The target was a twin-arginine translocation signal domain-containing protein from Natrinema.

Target sequence: MDRRGFLTTIGCSSVLGFSGCSMSGKNKQVKTTHRHIKSSSVWNGISSDVSQTIFVPDVVLKNSHANIHTTIDISGPENMDLKPKKTTVMLIIDNIVDRWNREWDGSNQQSGTLAAELDGGGTVSIVSQTTFASGGSVDTTRYEELTPSSG

Starting minibinder: PSEAEQYRQEIISILDKALEKAKREGESDDLKLAIKIFRNPVEELSEEEILLLVEEYNRTTTEPTDDPIEIMFNLHKANTRVMNRLQ

Predicted starting complex, target first:
Amino acid sequence: MDRRGFLTTIGCSSVLGFSGCSMSGKNKQVKTTHRHIKSSSVWNGISSDVSQTIFVPDVVLKNSHANIHTTIDISGPENMDLKPKKTTVMLIIDNIVDRWNREWDGSNQQSGTLAAELDGGGTVSIVSQTTFASGGSVDTTRYEELTPSSG
Amino acid sequence: PSEAEQYRQEIISILDKALEKAKREGESDDLKLAIKIFRNPVEELSEEEILLLVEEYNRTTTEPTDDPIEIMFNLHKANTRVMNRLQ
């Protein structure tokens, strides 16, 4: 069975893309947008019932400098004792342009900001690996379109 | 195998070489992880998407290289453009 059989529609950002600080009601600027294109995950030595979701609740693009707020959510069935250990998140454009790491402390979300110099909009890749105490991992890639305000 | 599948296998071979080079040369854990993770989209692309990826790579790669790590990043950038076109 292919370990990549589970893509969560929660990762489509319909809820958290809006709810990053209530952005559906607070993103009145409508000048700079970011949009989820596609996400996929691969499970290595861990049940595909475990879910890693990359959220991008906010992007600030100013003077060709982008700050991309990212949140990593780890969840699973109530009867599963998830013990995430470490998450590595990378922003990839021409190369690895920024990254952050987190050691997990019992929460189910970790957040950070990825920065890049972007001359205009474009599609970027945000990748995340979370490793677990069991030795398994979940690898997730999110493609995000960044659109500068054009008018 | 189809032309697209031949390209997919060639790309996978290049990614395997990139990972082995990164391990041999003591490259960062971040780089090794990026190479490993990029294999996932390549395996998932449709045959049409693979053909578009190769076309985009050839269109946008102006300086030939035989360094598999550099080829991987060029393929990655081409793939982000293909994903954007197909939405």
């Amino acid at each position: 069975m292919d370990r990549r059989g589970f893509l969560t529609t929660i990762g489509c950002s319909s809820v958290l893309g809006f709810s990053g600080c209530s952005m559906s009601g607070k993103n009145k600027q409508v000048k700079t947008t970011h949009r989820h294109i596609k996400s996929s995950s691969v499970w290595n030595g861990i049940s595909s019932d475990v879910s890693q979701t990359i959220f991008v609740p906010d992007v600030v693009l100013k003077n060709s400098h982008a700050n991309i707020h990212t949140t990593i959510d780890i969840s699973g069935p109530e009867n599963m004792d998830l013990k995430p250990k470490k998450t590595t998140v990378m922003l990839i454009i021409d190369n690895i342009v920024d990254r952050w790491n987190r050691e997990w402390d019992g929460s189910n979300q970790q957040s950070g900001t990825l920065a890049a110099e972007l001359d205009g909009g474009g599609t970027v890749s945000i990748v995340s690996q979370t490793t677990f105490a069991s030795g398994g991992s979940v690898d997730t890639t999110r493609y995000e379109e960044l659109t500068p305000s054009s008018g | 195998p189809s032309e697209a599948e031949q390209y997919r296998q060639e790309i996978i071979s290049i990614l395997d070489k990139a990972l082995e080079k990164a391990k041999r040369e003591g490259e960062s854990d971040d780089l090794k992880l990026a190479i490993k993770i990029f294999r996932n989209p390549v395996e998932e692309l449709s045959e049409e998407e693979i053909l578009l990826l190769v076309e985009e790579y050839n269109r946008t790669t102006t300086e030939p290289t035989d360094d598999p790590i550099e080829i991987m990043f060029n393929l990655h950038k081409a793939n982000t453009r293909v994903m954007n076109r197909l939405q």

All structures and outcomes here came from computation, and none was measured by experiment.

## Step 1: Leu33→Tyr and Ile37→Thr

Introduced into the starting binder, our first reference, Leu33→Tyr and Ile37→Thr gave a severely compromised predicted affinity. Both sat in helix 2, where Leu33 had rested on target Thr88, Met90 and Gln129, and Ile37 on target Val127 and Asp139. The variant could not be placed reliably. Added bulk at 33, polarity at 37, or both may have spoiled a close, largely nonpolar fit.

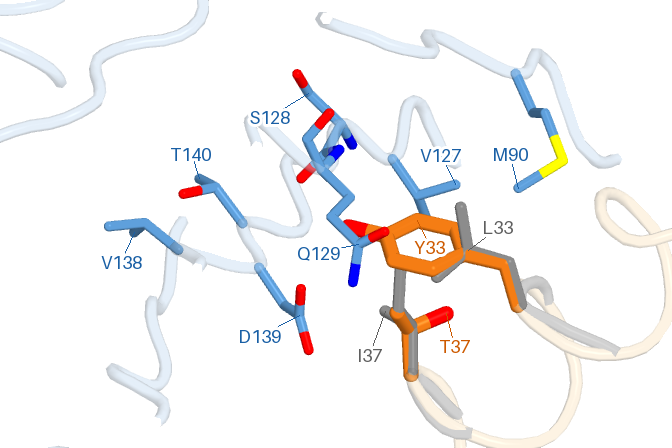
Leu33→Tyr and Ile37→Thr on the earlier pose near target Met90, Val127, Gln129 and Asp139, with old side chains gray, new ones orange and target residues blue. In every panel, a dashed line is a polar contact in that particular model; the description keeps to bonds found in a majority of the models.

## Step 2: Glu44→Arg and Phe73→Lys

Against the reference, Glu44→Arg with Phe73→Lys was predicted to make a far poorer binder. In helix 2, Glu44 had only grazed target Ser40, whereas arginine lay against target Val42. In helix 4, Phe73 had covered target Ile92, Asn95 and Ile96, but lysine merely brushed target Asp94, and the binder moved. The lost ring was the likelier cause, though this pair could not establish that.

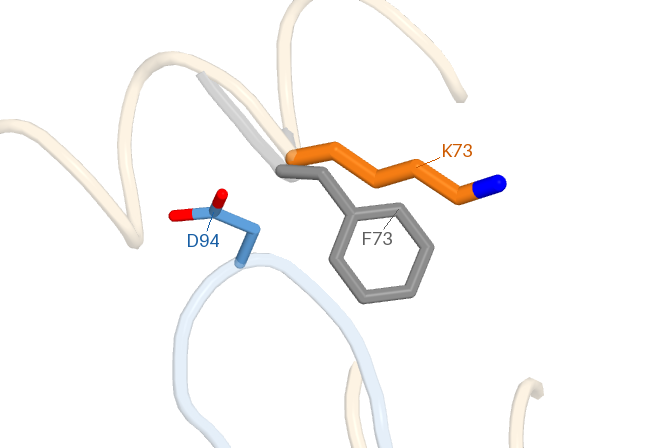
Phe73→Lys beside target Asp94.

## Step 3: Phe73→Val and His76→Tyr

The variant with Phe73→Val and His76→Tyr performed far worse than the reference in the prediction, and no dependable pose emerged. His76, a turn along from Phe73, had contacted target Ile92 and hydrogen-bonded to target Ser125. Valine may have been too short to replace the ring, or tyrosine too long for the histidine's place.

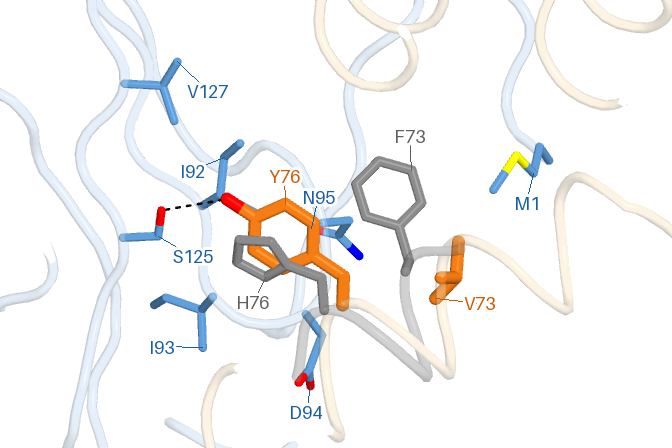
Phe73→Val and His76→Tyr near target Ile92, Asn95, Ser125 and Val127.

## Step 4: Thr80→Ser

After Thr80→Ser, modelled binding was on par with the reference. Serine kept this helix 4 position against target Thr123 and Tyr143, and in the shifted pose binder Asn84 gained a hydrogen bond to target Arg35. The threonine's methyl group seemed dispensable, but removing it offered no advantage, so Thr80 stayed.

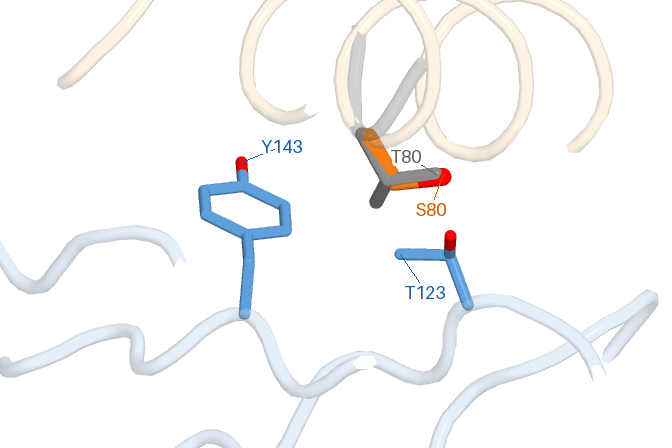
Thr80→Ser beside target Thr123 and Tyr143.

## Step 5: Phe73→Lys

With Phe73→Lys introduced alone, predicted affinity fell steeply, enough to account for step 2. Lysine again left target Ile92, Asn95 and Ile96 and scarcely reached Asp94, while binder Gln87 lost its hydrogen bond to target Arg35. A flexible, charged chain was apparently no substitute for a broad ring over isoleucines, even with an acid nearby.

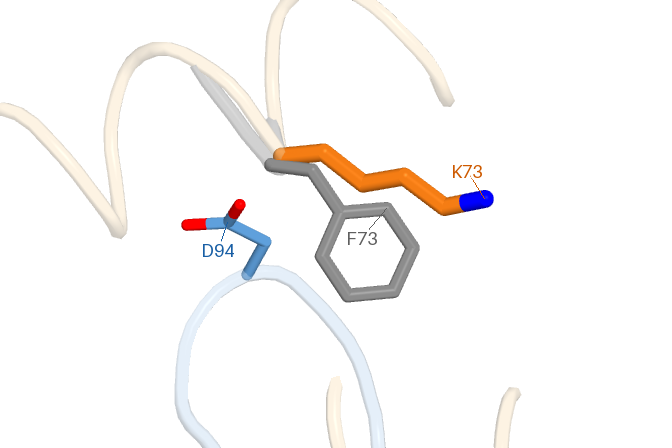
Phe73→Lys, the sole replacement, next to target Asp94.

## Step 6: Glu43→Ser and Glu44→Ser

Replacing two helix 2 acids, Glu43→Ser and Glu44→Ser, produced parity in predicted affinity. Glu43 had no lasting contact, Glu44 only skimmed target Ser40, and neither serine engaged the target. The pose shifted, but there had been little here to lose. The reference stood.

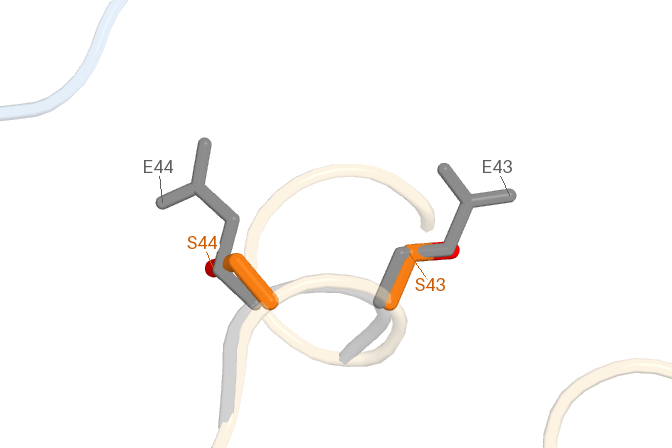
Glu43→Ser and Glu44→Ser, with no target residue close enough to draw.

## Step 7: Ala34→Leu and Phe73→Lys

Together, Ala34→Leu and Phe73→Lys gave a badly compromised computed affinity. Ala34, in helix 2, had sat against target Met90 and Ile96. Leucine contacted Ile92 and Ile96, part of the patch that Lys73 again vacated. Neither this nor new polar links, from binder Asn40 to target Asp139 and binder Glu49 to target Lys38, rescued the design. The leucine's own effect remained unknown.

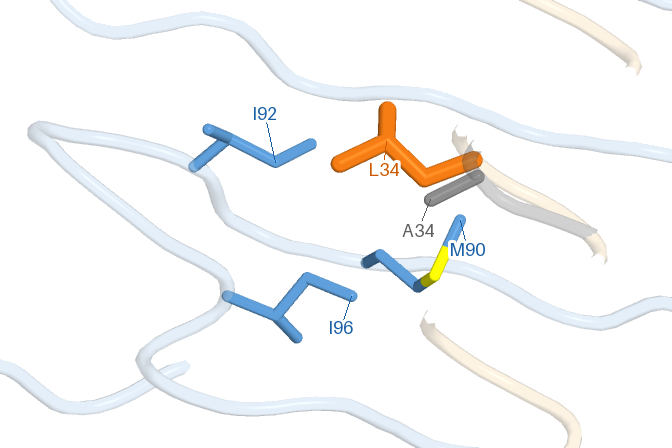
Ala34→Leu among target Met90, Ile92 and Ile96.

## Step 8: Leu15→Ala and Asn84→Val

Leu15→Ala with Asn84→Val was predicted to make a better binder, and this became the reference. Position 15, in helix 1, had no steady target contact in either form. Late in helix 4, Asn84 had only skirted target Ile37, Thr123 and Glu145, whereas valine settled against the latter two.

As the pose shifted, binder Phe38, His76 and Thr80 gained packing on target Ile92, Ser125 and Val124 respectively, though binder Gln87 lost its bond to target Arg35. A compact nonpolar group plausibly suited the carbon atoms of Thr123 and Glu145, but neither replacement was tested alone.

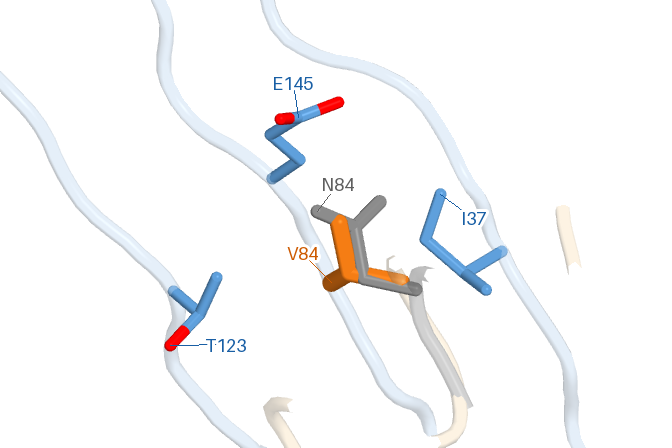
Asn84→Val near target Ile37, Thr123 and Glu145.

## Step 9: Pro41→Ala

The Pro41→Ala variant outperformed the reference in the prediction and took its place. Pro41, in helix 2, had barely met target Tyr143, and alanine made no steady contact, so the benefit was presumably indirect. Removing proline restores a backbone NH and may have let the helix settle differently.

Binder Asn40 now hydrogen-bonded to target Lys31, binder Glu44 lay on target Thr33, and binder Glu49 formed a salt bridge with target Arg35. In exchange, binder Asp30, Lys36 and Phe38 lost contacts with target Met90, Asp139 and Ile92 respectively.

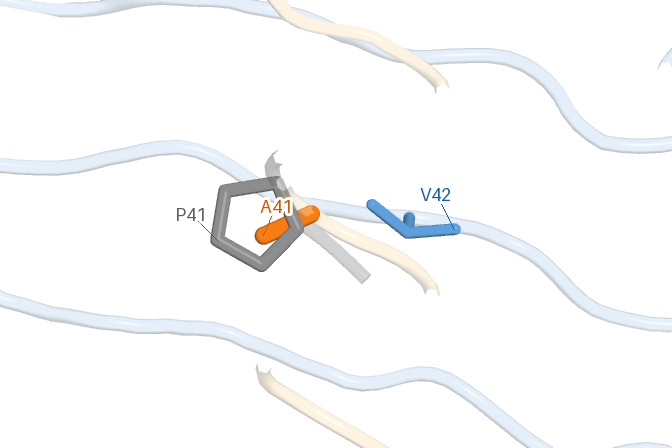
Pro41→Ala near target Val42.

## Step 10: Leu45→Arg

Following Leu45→Arg, predicted binding matched the reference, which was retained. This loop residue traded a glancing contact with target Arg35 for equally faint ones with target Ser40 and Tyr143. The recently gained contacts with target Lys31 and Thr33 disappeared, as did binder Tyr7's packing on target Arg3, suggesting that these were not essential.

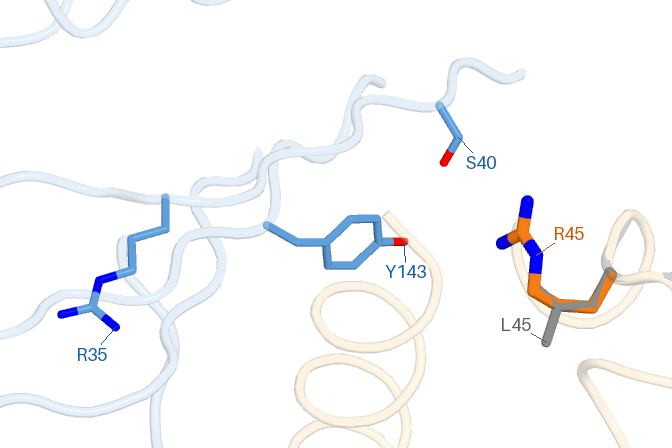
Leu45→Arg near target Arg35, Ser40 and Tyr143.

## Step 11: Asn58→Tyr and Gln87→Trp

With Asn58→Tyr and Gln87→Trp introduced, modelled affinity fell. In helix 3, Asn58 had lightly touched target Met1, Phe6 and Thr9, while tyrosine lay on target Arg3 and Leu7. At the binder's C-terminus, tryptophan kept glutamine's contact with target Lys38 and added packing on target Ile37 and a backbone hydrogen bond to target Arg35.

However, the binder moved, losing its contacts with target Lys31 and Thr33, and its Glu49 switched from Arg35 to Lys38. One or both rings may have gained local contact at the expense of the overall fit.

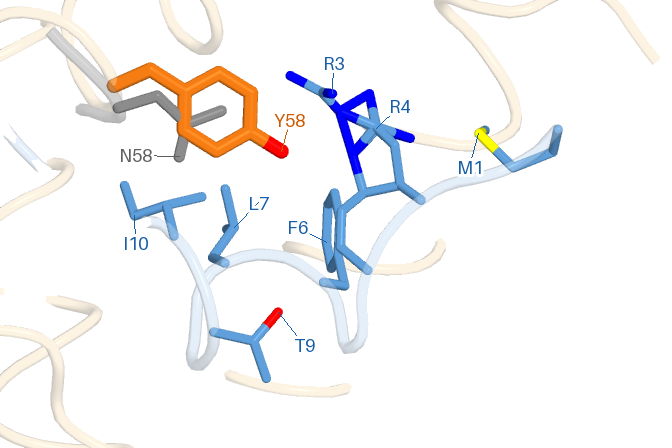
Asn58→Tyr near target Met1, Arg3, Phe6 and Leu7.

## Step 12: Gln6→Asp and Arg8→Ala

Introduced into helix 1, Gln6→Asp and Arg8→Ala conserved the predicted affinity and were not kept. Neither position held a steady target contact before or after, which probably explained the tolerance of a more negative surface. In the shifted pose, binder His76 replaced Thr80 as the hydrogen-bond partner of target Ser125.

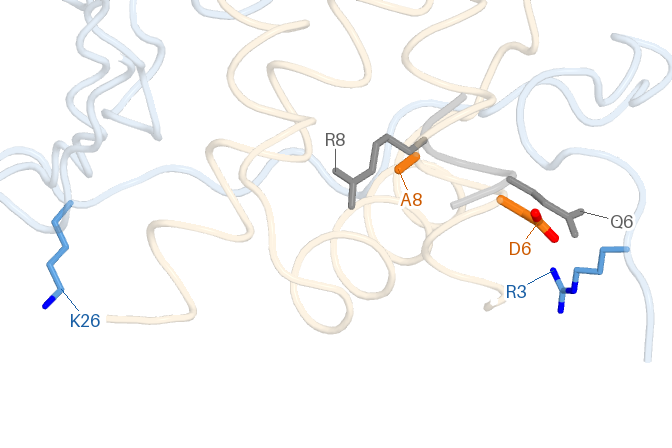
Gln6→Asp and Arg8→Ala with target Arg3 and Lys26.

## Step 13: Asp30→Ile and Asn58→Leu

Asp30→Ile with Asn58→Leu was predicted to leave binding essentially unchanged, and the reference stayed. In helix 2, isoleucine gave up Asp30's salt bridge to target Arg99 but lay against Met90, Ile96 and Arg99 itself. Leu58 made firmer contact with target Met1 and Phe6 than asparagine had. New nonpolar contact may have offset the lost charge pair.

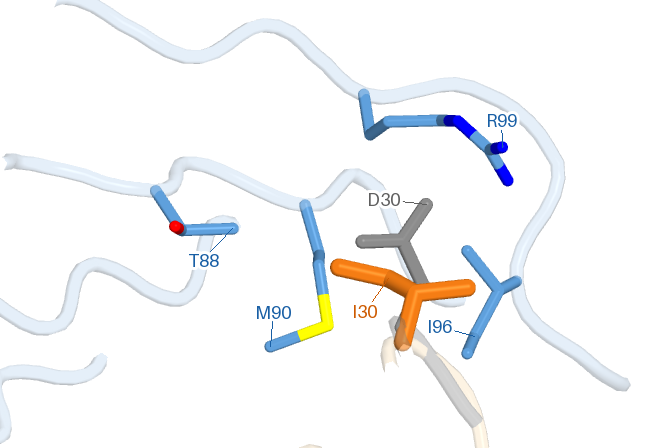
Asp30→Ile among target Thr88, Met90, Ile96 and Arg99.

## Step 14: Tyr7→Lys and His76→Phe

The variant carrying Tyr7→Lys and His76→Phe was predicted to perform worse than the reference. In helix 1, Tyr7 had rested on target Arg3 and Phe6 and hydrogen-bonded to the Arg3 backbone. Lysine did none of this, and binder Tyr57 also left Phe6. Phe76 extended histidine's packing from target Ile92 to Ser125 and Val127, but its ring could not hydrogen-bond. A weaker hold on the target's N-terminal helix was plausible, though either replacement could have been responsible.

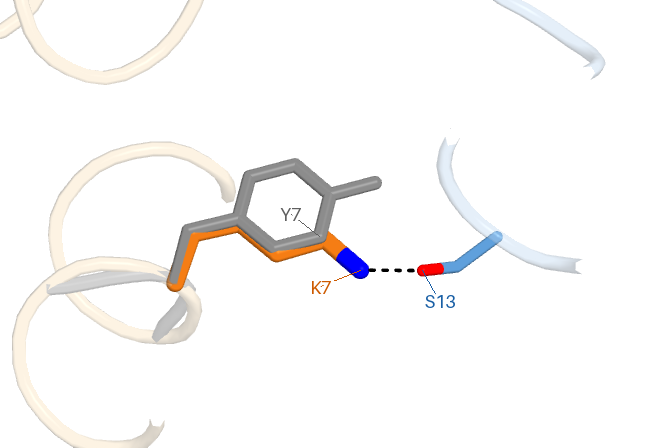
Tyr7→Lys near target Ser13.

## Step 15: Glu3→Met

Computed binding after Glu3→Met was level with the reference, so glutamate stayed. Near the start of helix 1, it had only brushed target Arg3, and methionine found no steady partner. The opposite charges had apparently contributed little.

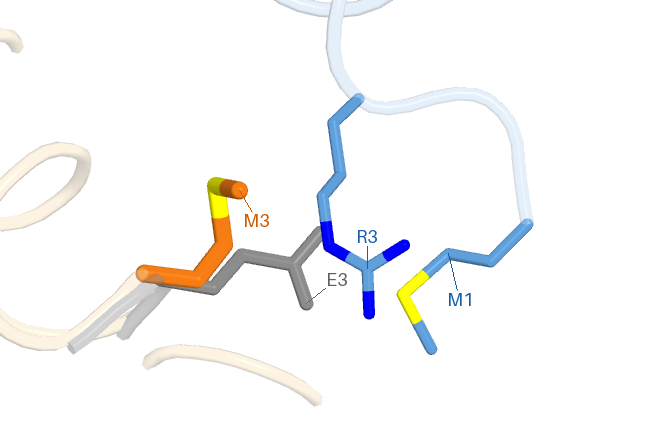
Glu3→Met near target Met1 and Arg3.

## Step 16: Asn40→Lys and Ile71→Thr

With Asn40→Lys and Ile71→Thr introduced, predicted affinity held steady and the reference was unchanged. In helix 2, Asn40 had hydrogen-bonded to target Lys31 and Asp139. Lysine kept its packing on target Val42, hydrogen-bonded to target Asn44 and formed a salt bridge with Asp139. In helix 4, threonine lost Ile71's contact with target Ile10. Either both changes were minor or they cancelled.

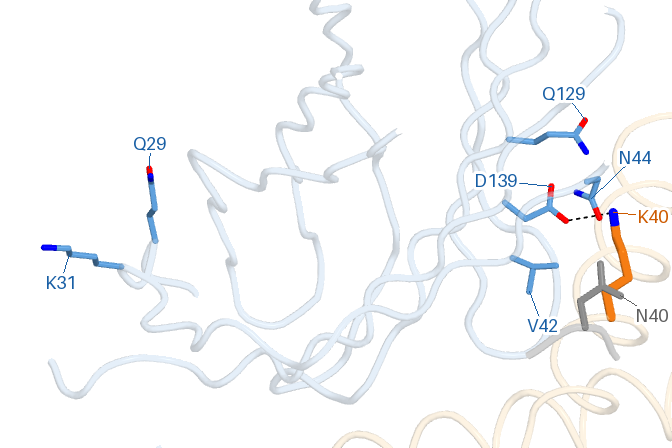
Asn40→Lys among target Lys31, Val42, Asn44 and Asp139.

## Step 17: Phe73→Lys

On the current reference, Phe73→Lys caused a large loss of predicted affinity. The ring had spanned target Ile92, Asp94, Asn95 and Ile96, while lysine once more only grazed Asp94. The binder shifted, trading contacts with target Lys31, Thr33 and Arg35 for ones with Asn44, Val42 and Lys38. The earlier gains had not made the ring expendable.

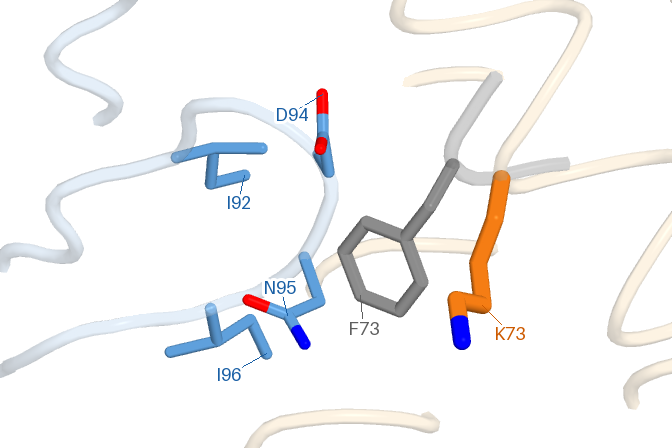
Phe73→Lys near target Ile92, Asp94, Asn95 and Ile96.

## Step 18: Ile37→Val

Introduced into the binder, Ile37→Val compromised the modelled affinity. Valine still touched target Val127 and Asp139. The shifted pose lost contacts with target Arg3, Lys31 and Thr33, but so had step 10 without penalty, so the contacts did not fully explain this result. With one carbon fewer, valine probably filled the site less snugly.

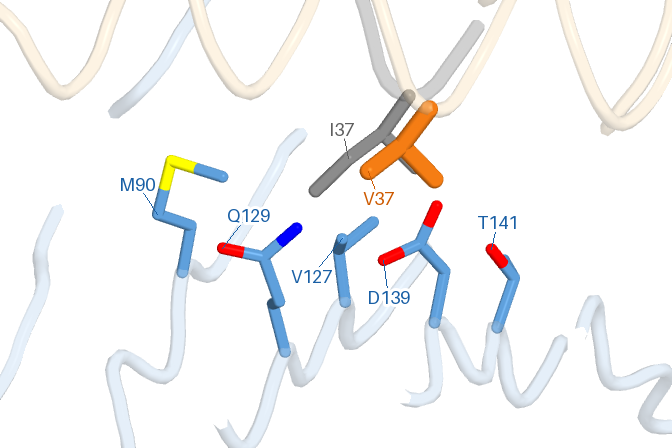
Ile37→Val near target Met90, Val127 and Asp139.

## Step 19: Ile14→Tyr

Against the reference, Ile14→Tyr was predicted to make an equivalent binder and was not adopted. This helix 1 isoleucine had lain against target Ile10, whereas tyrosine only skimmed target Leu7. As with position 71, giving up a contact with Ile10 brought no evident net cost.

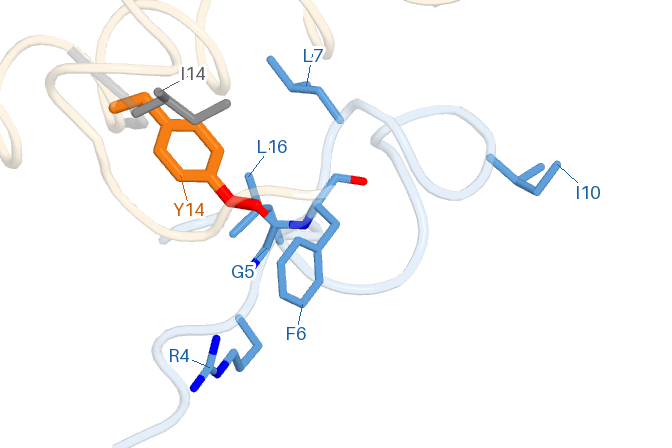
Ile14→Tyr near target Phe6, Leu7 and Ile10.

## The final design

The best design was the reference from step 9, carrying Leu15→Ala, Pro41→Ala and Asn84→Val. Its interface was modelled with confidence, and it was predicted to bind far better than the starting design.

Final sequence: PSEAEQYRQEIISIADKALEKAKREGESDDLKLAIKIFRNAVEELSEEEILLLVEEYNRTTTEPTDDPIEIMFNLHKANTRVMVRLQ

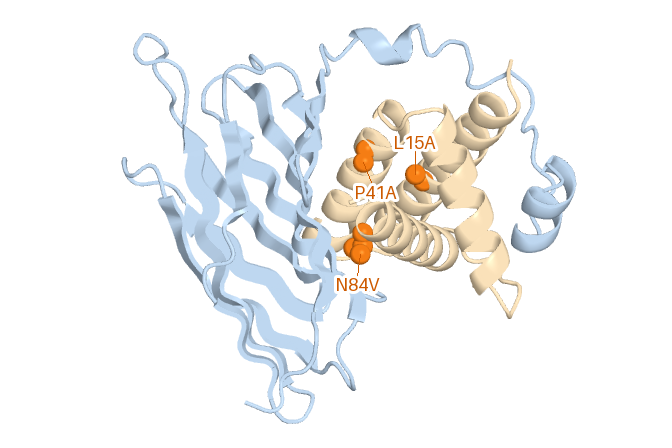
The final complex, with the target pale blue, the binder pale orange and side chains differing from the start as orange spheres.

## What the target wanted

The predictions favored close nonpolar packing from binder helices 2 and 4. The clearest case was Phe73 over target Ile92 and Ile96, where lysine was heavily penalized every time. Binder position 37 preferred isoleucine to valine against target Val127. Leu33 on target Met90, His76 on target Ile92 and Tyr7 on the target's N-terminal helix looked worth keeping, though each was changed only in a pair.

The predictions also favored alanine over proline at binder position 41, and valine at 84 against target Thr123 and Glu145, the latter tested only alongside Ala15. Position 80 accepted either small hydroxyl side chain. Peripheral positions 3, 6, 8, 43, 44 and 45 tolerated changes of charge, and positions 30 and 40 appeared to accept alternative interactions.

The changes to avoid were putting lysine at 73, shortening Ile37, and adding large rings at 58 and 87 together. Extra contacts alone did not ensure stronger predicted binding.